# Mutating a minibinder against a bacterial Uma2 family endonuclease

A tyrosine on a loop just beyond a helix was the landmark of this site on the target, a bacterial Uma2 family endonuclease. Its ring offered a flat surface for packing, and its hydroxyl a partner for hydrogen bonds. Nothing here was measured: every structure and every effect on binding was predicted.

Target sequence: MAVQHARHFRFTVEQYQRLAHEGYIAPDARVELIDGEIVEMSPIGERHNAVVDGITELLFERLGATVSLRIQGSVRLTEEIAPHPDISVMRRREDRYASGLPRPKDILLIIEVADSSLVFDRDEKALRYARYGIVEYWLVDLTHNVVLVHTDPTPEGYRSIEIRRRDDSWNPRSLPSLTVSGKDIFG

Starting binder: RRRSSGRQVIVDLVSEAGRSAELELPEDATLDDLIAEIEELKRDPEVQRSMILEGPYAPIEVYRLRQ

Predicted starting complex, target first:
């Protein structure tokens, strides 16, 4: 006899947005839509915020209007998955995506900052980004002071994961004229 | 007294104070059905009293608490 297990209501991105618009999700709630479920994100601290702010300043200074930036806002991977990355670098659009959430084909780079060791969350998020064609994903690991640079997405995951340290310099694949160093990120 | 039409569908509701409850909905429930159930729950005297005594409890929020 199978153990009874209730399943949760599965929200589409449109339903999720309606709930937020109509006041059923607090404006300051740190949530995202994952596989049709609205789930709470991990807590963040002051170092996380400082690193996100620093990367934001760097990207704005060096890229300017050649891209659109979304800071701590949603993107859309599927009809039931809308994660809430710390930073999304997207192709420039005149409306800045006011008409709809950015999709994988619009996204040049996703950056997520983690200030704890969240192995399972890290692996699951990377698998989803790869599965849905996010061409480049950076996990900024504040515990170990490294950046995990994920490229070459496949349905089974990223084929390339390279570690960048404080003394390293590198270029995003989609933004080859932008040179970033670990010192830019970690100080 | 509510009757389910076969299968249970559960939605987690979370207050600002961190209290949660689950709603049972029919398998074919729509978003409008969910919203109607939330609005009915808001009429519960215990929910209204909690909103007065424990600070901002409105709106009742729809999301899953992290374990």
């Amino acid at each position: 006899m199978a153990v009874q297990h209730a399943r949760h209501f599965r929200f589409t991105v449109e339903q999720y947005q309606r709930l937020a618009h109509e006041g059923y999700i607090a404006p300051d709630a740190r949530v995202e839509l994952i596989d049709g479920e609205i789930v709470e994100m991990s807590p963040i601290g002051e170092r996380h915020n400082a690193v996100v702010d620093g990367i934001t300043e760097l990207l704005f200074e060096r890229l300017g209007a050649t891209v659109s930036l979304r800071i701590q806002g949603s993107v859309r991977l599927t009809e039931e998955i809308a994660p809430h990355p710390d930073i999304s670098v997207m192709r420039r659009r005149e409306d800045r995506y006011a008409s709809g959430l950015p999709r994988p084909k619009d996204i040049l780079l996703i950056i997520e900052v983690a200030d704890s060791s969240l192995v399972f969350d890290r692996d699951e998020k990377a698998l989803r980004y790869a599965r849905y064609g996010i061409v480049e994903y950076w996990l900024v690991d504040l515990t170990h002071n490294v950046v995990l640079v994920h490229t070459d997405p496949t349905p089974e995951g990223y084929r390339s994961i390279e570690i960048r340290r404080r003394d390293d310099s590198w270029n995003p694949r989609s933004l080859p004229s932008l040179t970033v160093s670990g010192k830019d990120i970690f100080g | 007294r509510r009757r389910s039409s076969g299968r249970q569908v559960i939605v987690d509701l979370v207050s600002e104070a961190g209290r949660s409850a689950e709603l049972e909905l029919p398998e074919d429930a729509t978003l409008d059905d969910l919203i109607a159930e939330i609005e009915e729950l808001k009429r519960d005297p215990e929910v209204q009293r909690s909103m007065i005594l424990e600070g901002p409890y409105a709106p009742i929020e729809v999301y899953r608490l992290r374990q």

At the start, the binder's first strand lay along a target loop. Binder I10 made backbone hydrogen bonds with target R7 and F9, while binder V9 and V11 rested against the F9 ring. From the binder's first helix, L31, L34, I35 and I38 covered a patch around target F11, L19 and the tyrosine, Y24. Binder D32 formed a salt bridge with target R18, and binder E39 hydrogen-bonded to target Y24. Each step below mutated the parent sequence, meaning the best design up to that point, and was judged against it.

Step 1. Mutating A to Y at position 29 made the design far less likely to bind, by the model. This loop alanine had only grazed target F9, and with tyrosine the binder could not be placed reliably. A large ring may have been too much for the space beside F9.

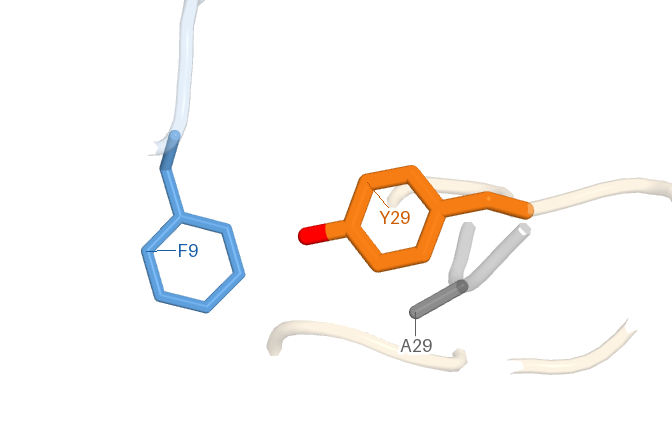
A to Y at position 29 near target F9, with the old side chain in gray, the new one in orange and the target in blue. Here and below, any dashes link polar atoms that lie close in one sampled model; the text counts only contacts that most of the models share.

Step 2. With V to T at position 11, binding was predicted to be less likely. The valine, on the first strand, had leaned on target F9, and the variant had no dependable placement. Threonine has nearly the same shape but trades a methyl for a hydroxyl, so the probable cost was polarity against an aromatic ring.

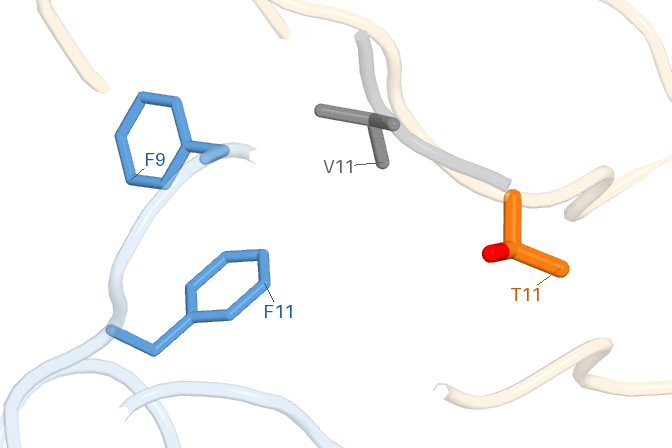
V to T at position 11 with target F9 and F11, the variant overlaid on the earlier pose.

Step 3. The model rated V to Y at position 9 less likely to bind. This strand valine had also touched target F9, and again the variant's position was uncertain. Perhaps a compact, branched side chain suited the strand and its neighbouring ring better than a long aromatic one.

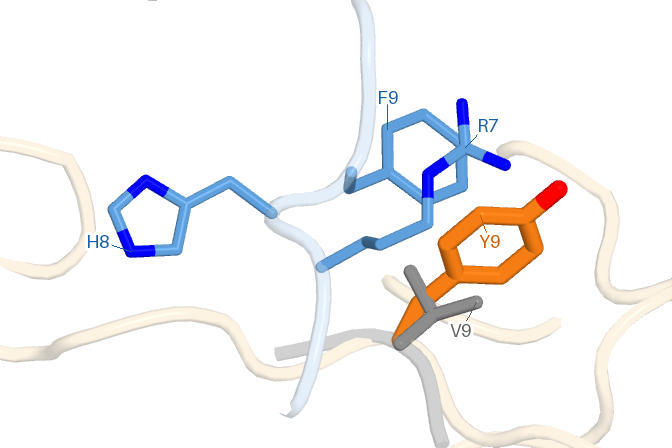
V to Y at position 9 beside target R7, H8 and F9.

Step 4. Together, V to Y at position 62 and R to H at position 64 left the predicted chance of binding about the same. Binder V62, on the third strand, had brushed target I38, and R64, in the following loop, had brushed target I38 and E40. Neither replacement kept a lasting contact, but there had apparently been little to lose. Neither was retained.

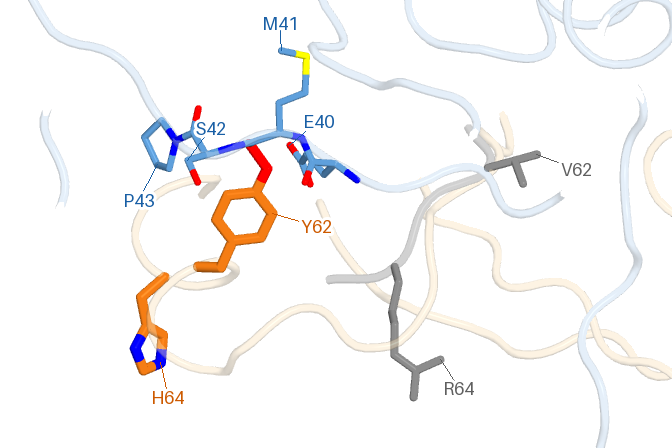
V to Y at position 62 and R to H at position 64 with target E40 through P43, the old binder overlaid on the new pose.

Step 5. D to E at position 12 with Y to A at position 63 was about as likely to bind as the parent sequence, by the model. Binder D12, on the first strand, gave up a faint contact with target H8, and the loop tyrosine's packing against target E40 disappeared. The binder shifted, and its P59 left target Y24. These contacts seemed to count for little at this stage, and the pair was set aside.

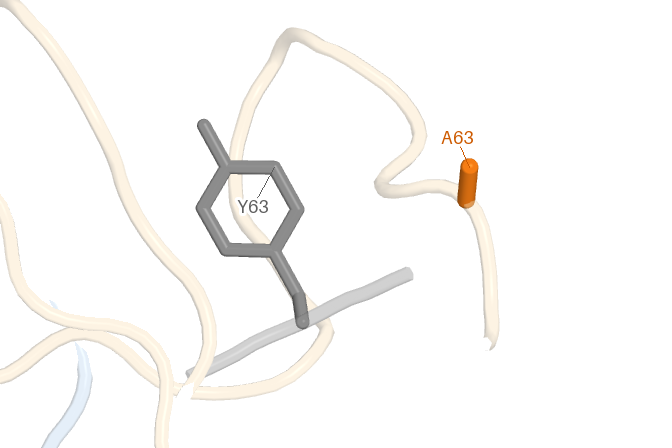
Y to A at position 63, the old binder overlaid on the new pose, with no target residue near enough to draw.

Step 6. R to Y at position 64 made no real difference to the modelled likelihood of binding. The ring settled against target I38, which the arginine had only skimmed, but the binder moved and its P59 came off target Y24. Gain and loss may have cancelled. The starting design remained the parent sequence.

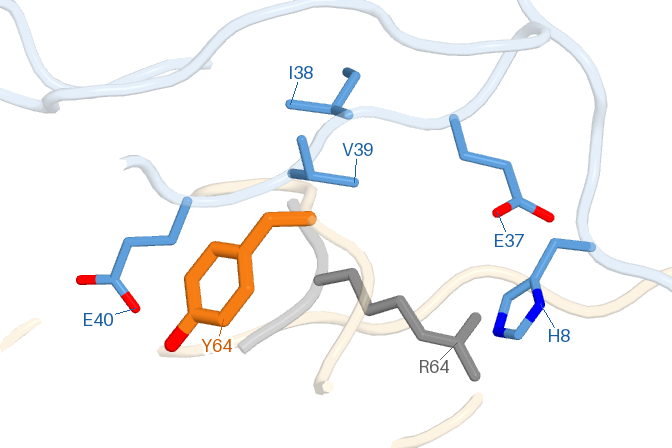
R to Y at position 64 with target H8 and E37 through E40.

Step 7. L to V at position 53 plus G to A at position 55 made the design far more likely to bind, by the model. Neither loop position held a target contact before or after. Elsewhere, binder P59 left target Y24, while binder E61 came to lie against that ring and hydrogen-bonded to the backbone of target A26. Binder R66 gained a hydrogen bond to target S42. Both mutations restrict backbone freedom, so a stiffer loop may have positioned the segment after it, though their contributions could not be separated. Both were carried forward.

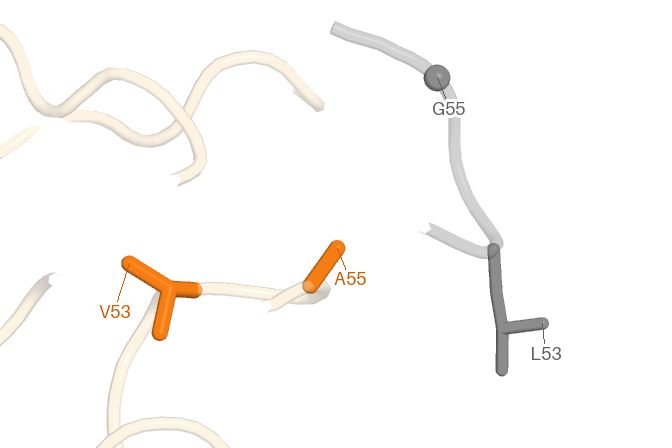
L to V at position 53 and G to A at position 55, the old binder overlaid on the new pose, with no target residue in range.

Step 8. After L to N at position 31, predicted binding was far less likely. From the first helix, the leucine had nestled among target F11, Q15, R18 and L19. With asparagine, no trustworthy arrangement emerged. Burying an amide costs it its hydrogen bonds to water, which this largely greasy spot probably could not repay.

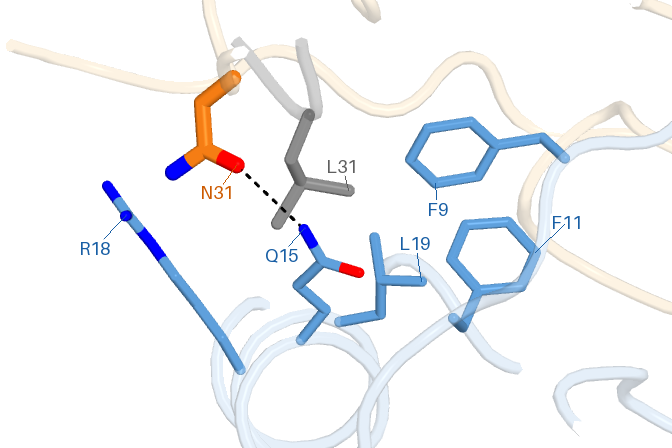
L to N at position 31 among target F9, F11, Q15, R18 and L19.

Step 9. I to R at position 52 gave a design the model found more likely to bind. Neither side chain at this loop position consistently reached the target, so the contacts did not explain the gain. The mutation joined the parent sequence.

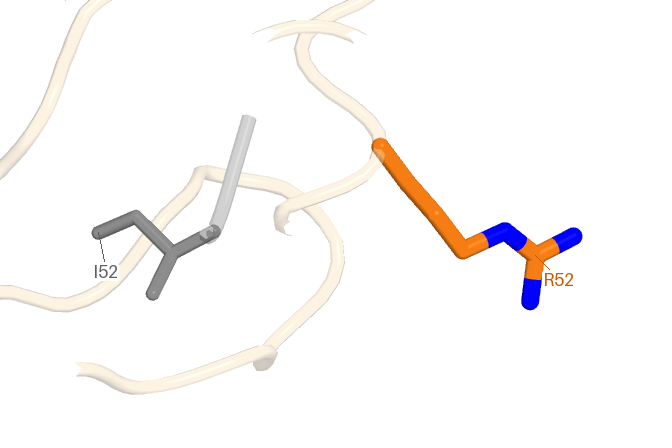
I to R at position 52, the old binder overlaid on the new pose, with no target residue close enough to show.

Step 10. Combining D to S at position 12 with R to Y at position 64 made binding far less likely, by the model. By now, binder D12 hydrogen-bonded to target H8, and binder R64 had a salt bridge to target E37 and backbone hydrogen bonds with I38 and E40. Serine scarcely reached H8. Tyrosine lay against H8 and E37 and kept the I38 bond, but lost the salt bridge and the E40 bond. Binder R66 also lost hydrogen bonds to target E40 and S42. The same tyrosine had been harmless in step 6, so the serine, the now closer fit around position 64, or both could have been responsible.

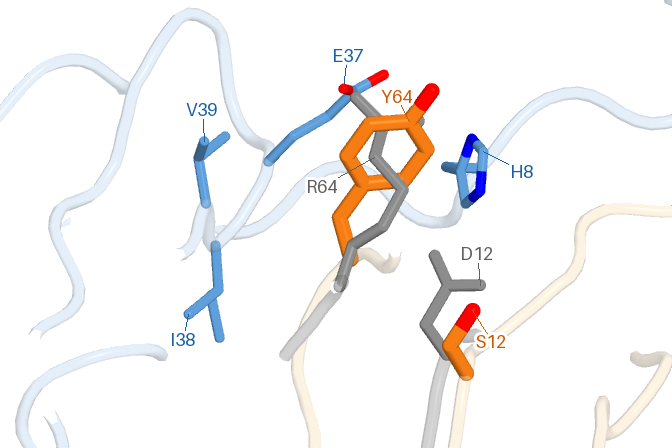
D to S at position 12 and R to Y at position 64 with target H8, E37, I38 and V39.

Step 11. E to V at position 61 lowered the predicted likelihood of binding. On the third strand, valine touched target Y24, I25 and A26, as glutamate had. Further along, binder R66 gained a salt bridge with target E32 but lost its hydrogen bond to E40 and its hold on S42. The penalty may therefore have been indirect, arising in the binder's tail.

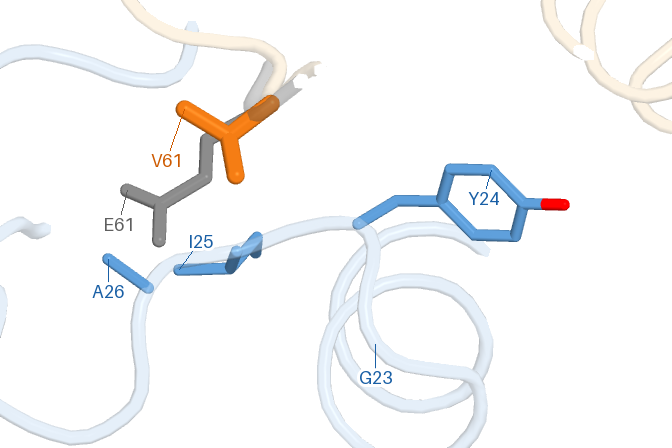
E to V at position 61 beside target G23, Y24, I25 and A26.

Step 12. A design with I to L at position 35 and Y to L at position 63 was far less likely to bind, by the model. In the helix, the new leucine kept target Y24 but lost L19. At position 63, tyrosine had spanned target V31, I38 and E40, whereas leucine met F11, L19 and I38. The binder shifted, gaining a backbone hydrogen bond from its Q8 to target R7, while its L31, E61 and V62 each lost a contact. Shape seemed to matter as well as hydrophobicity, although neither mutation was tested alone.

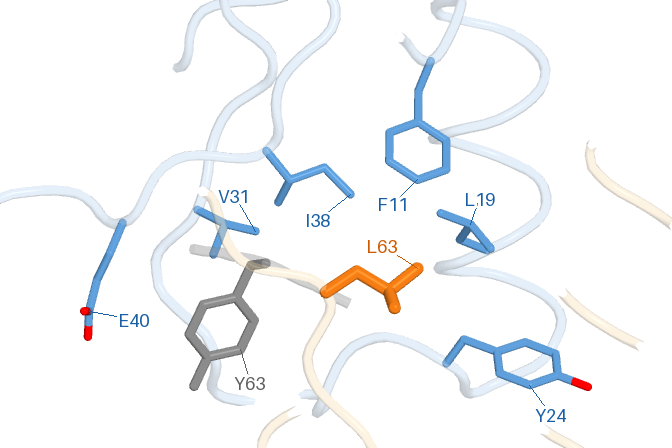
Y to L at position 63 among target F11, L19, Y24, V31, I38 and E40.

Step 13. With I to Y at position 35 and E to W at position 61, the modelled chance of binding was essentially unchanged. Both rings kept their predecessors' packing partners, and binder Y35 added packing and a hydrogen bond with target E22. Binder V9 and V62 gained contacts too, but binder D12 came close to the similarly negative target E37. The area around target Y24 appeared to accept bulk without net benefit, and the pair was not kept.

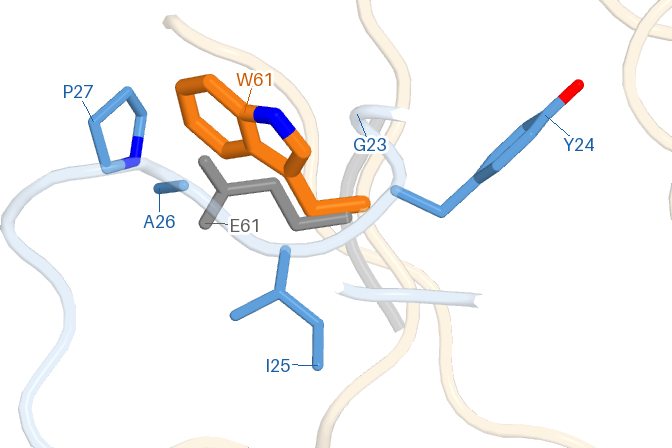
E to W at position 61 beside target G23 through P27.

Step 14. R to F at position 7 and D to N at position 12 left the design far less likely to bind, by the model. The binder's loop arginine had had no regular partner, whereas phenylalanine lay against target R7, H8 and F9. Binder Q8 and E27 also gained contacts. However, asparagine lost the hydrogen bond to target H8, and binder I10 lost both backbone bonds to the target. The new contacts probably could not replace that strand pairing.

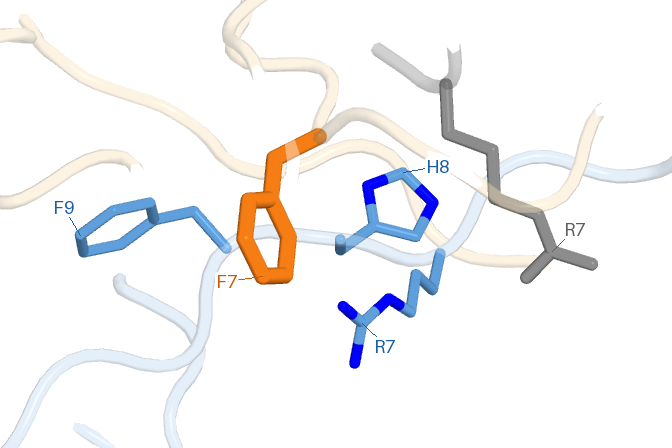
R to F at position 7 with target R7, H8 and F9, the old binder overlaid on the new pose.

Step 15. For R to E at position 7 with D to L at position 12, the model judged binding far less likely. Binder E7 and E27 both formed salt bridges with target R7, but leucine lost the bond to target H8, and binder R66 lost its hydrogen bonds to target E40 and S42. All three variants that gave up the bond from binder D12 to target H8 fared badly. That suggested it mattered, though each carried a second mutation.

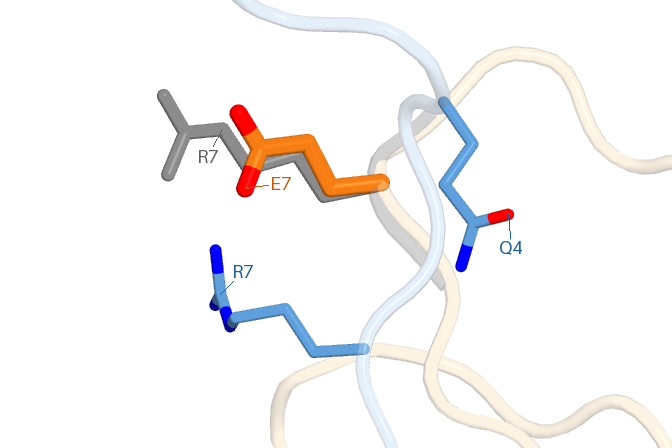
R to E at position 7 near target Q4 and R7.

Step 16. R to D at position 66 sharply reduced the predicted likelihood of binding. This tail arginine had packed against and hydrogen-bonded to target E40 and S42, and formed a salt bridge with target D121. Aspartate held none of these contacts, and as the binder shifted, its E61 and V62 lost packing too. A short, negative side chain was plausibly repelled by this acidic region.

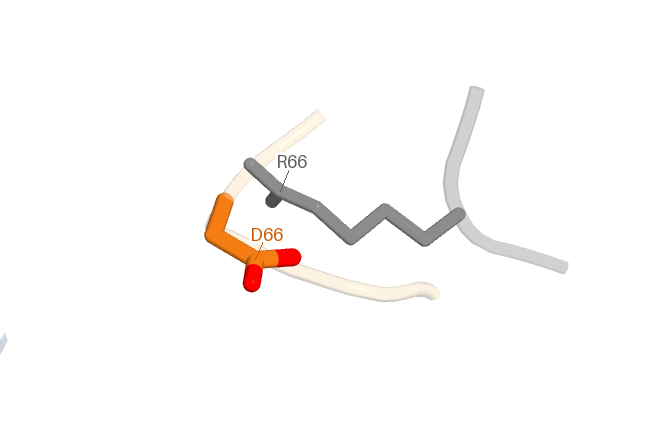
R to D at position 66, the old binder overlaid on the new pose, with no target residue near enough to draw.

The best design was the one from step 9, carrying I to R at position 52, L to V at position 53 and G to A at position 55. By the model, it was far more likely to bind than the start, and its interface was predicted with confidence.

Final binder: RRRSSGRQVIVDLVSEAGRSAELELPEDATLDDLIAEIEELKRDPEVQRSMRVEAPYAPIEVYRLRQ

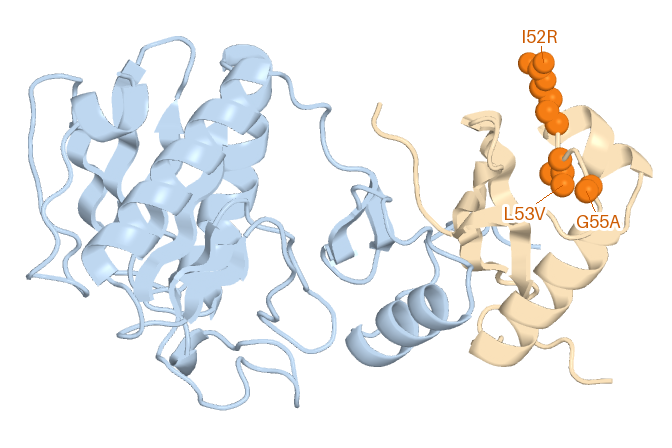
The final complex, with the target in pale blue, the binder in pale orange and the side chains that differ from the start as orange spheres.

The predictions favored a binder that held this target in three places. On the first strand, they preferred compact nonpolar side chains at positions 9 and 11 against target F9, backbone pairing through I10, and probably aspartate at 12 for target H8. On the first helix, they favored leucine at 31, alongside hydrophobic residues at 34, 35 and 38 over target F11, L19 and Y24, with the untested D32 and E39 supplying polar contacts. Near the end of the chain, the favored design packed E61, V62 and Y63 against the target and offered R64 and R66 to the acidic target residues E37 and D121, with the clearest evidence at position 66.

The predictions argued against polar residues at binder positions 11 and 31, tyrosine at 9 or 29, valine at 61, negative charge at 66, and leucines at 35 and 63 together. Extra side-chain contacts did not help when established hydrogen bonds were lost. Every retained mutation lay in a loop with no lasting target contact, which suggested that the residues supporting an interface deserve as much attention as those within it.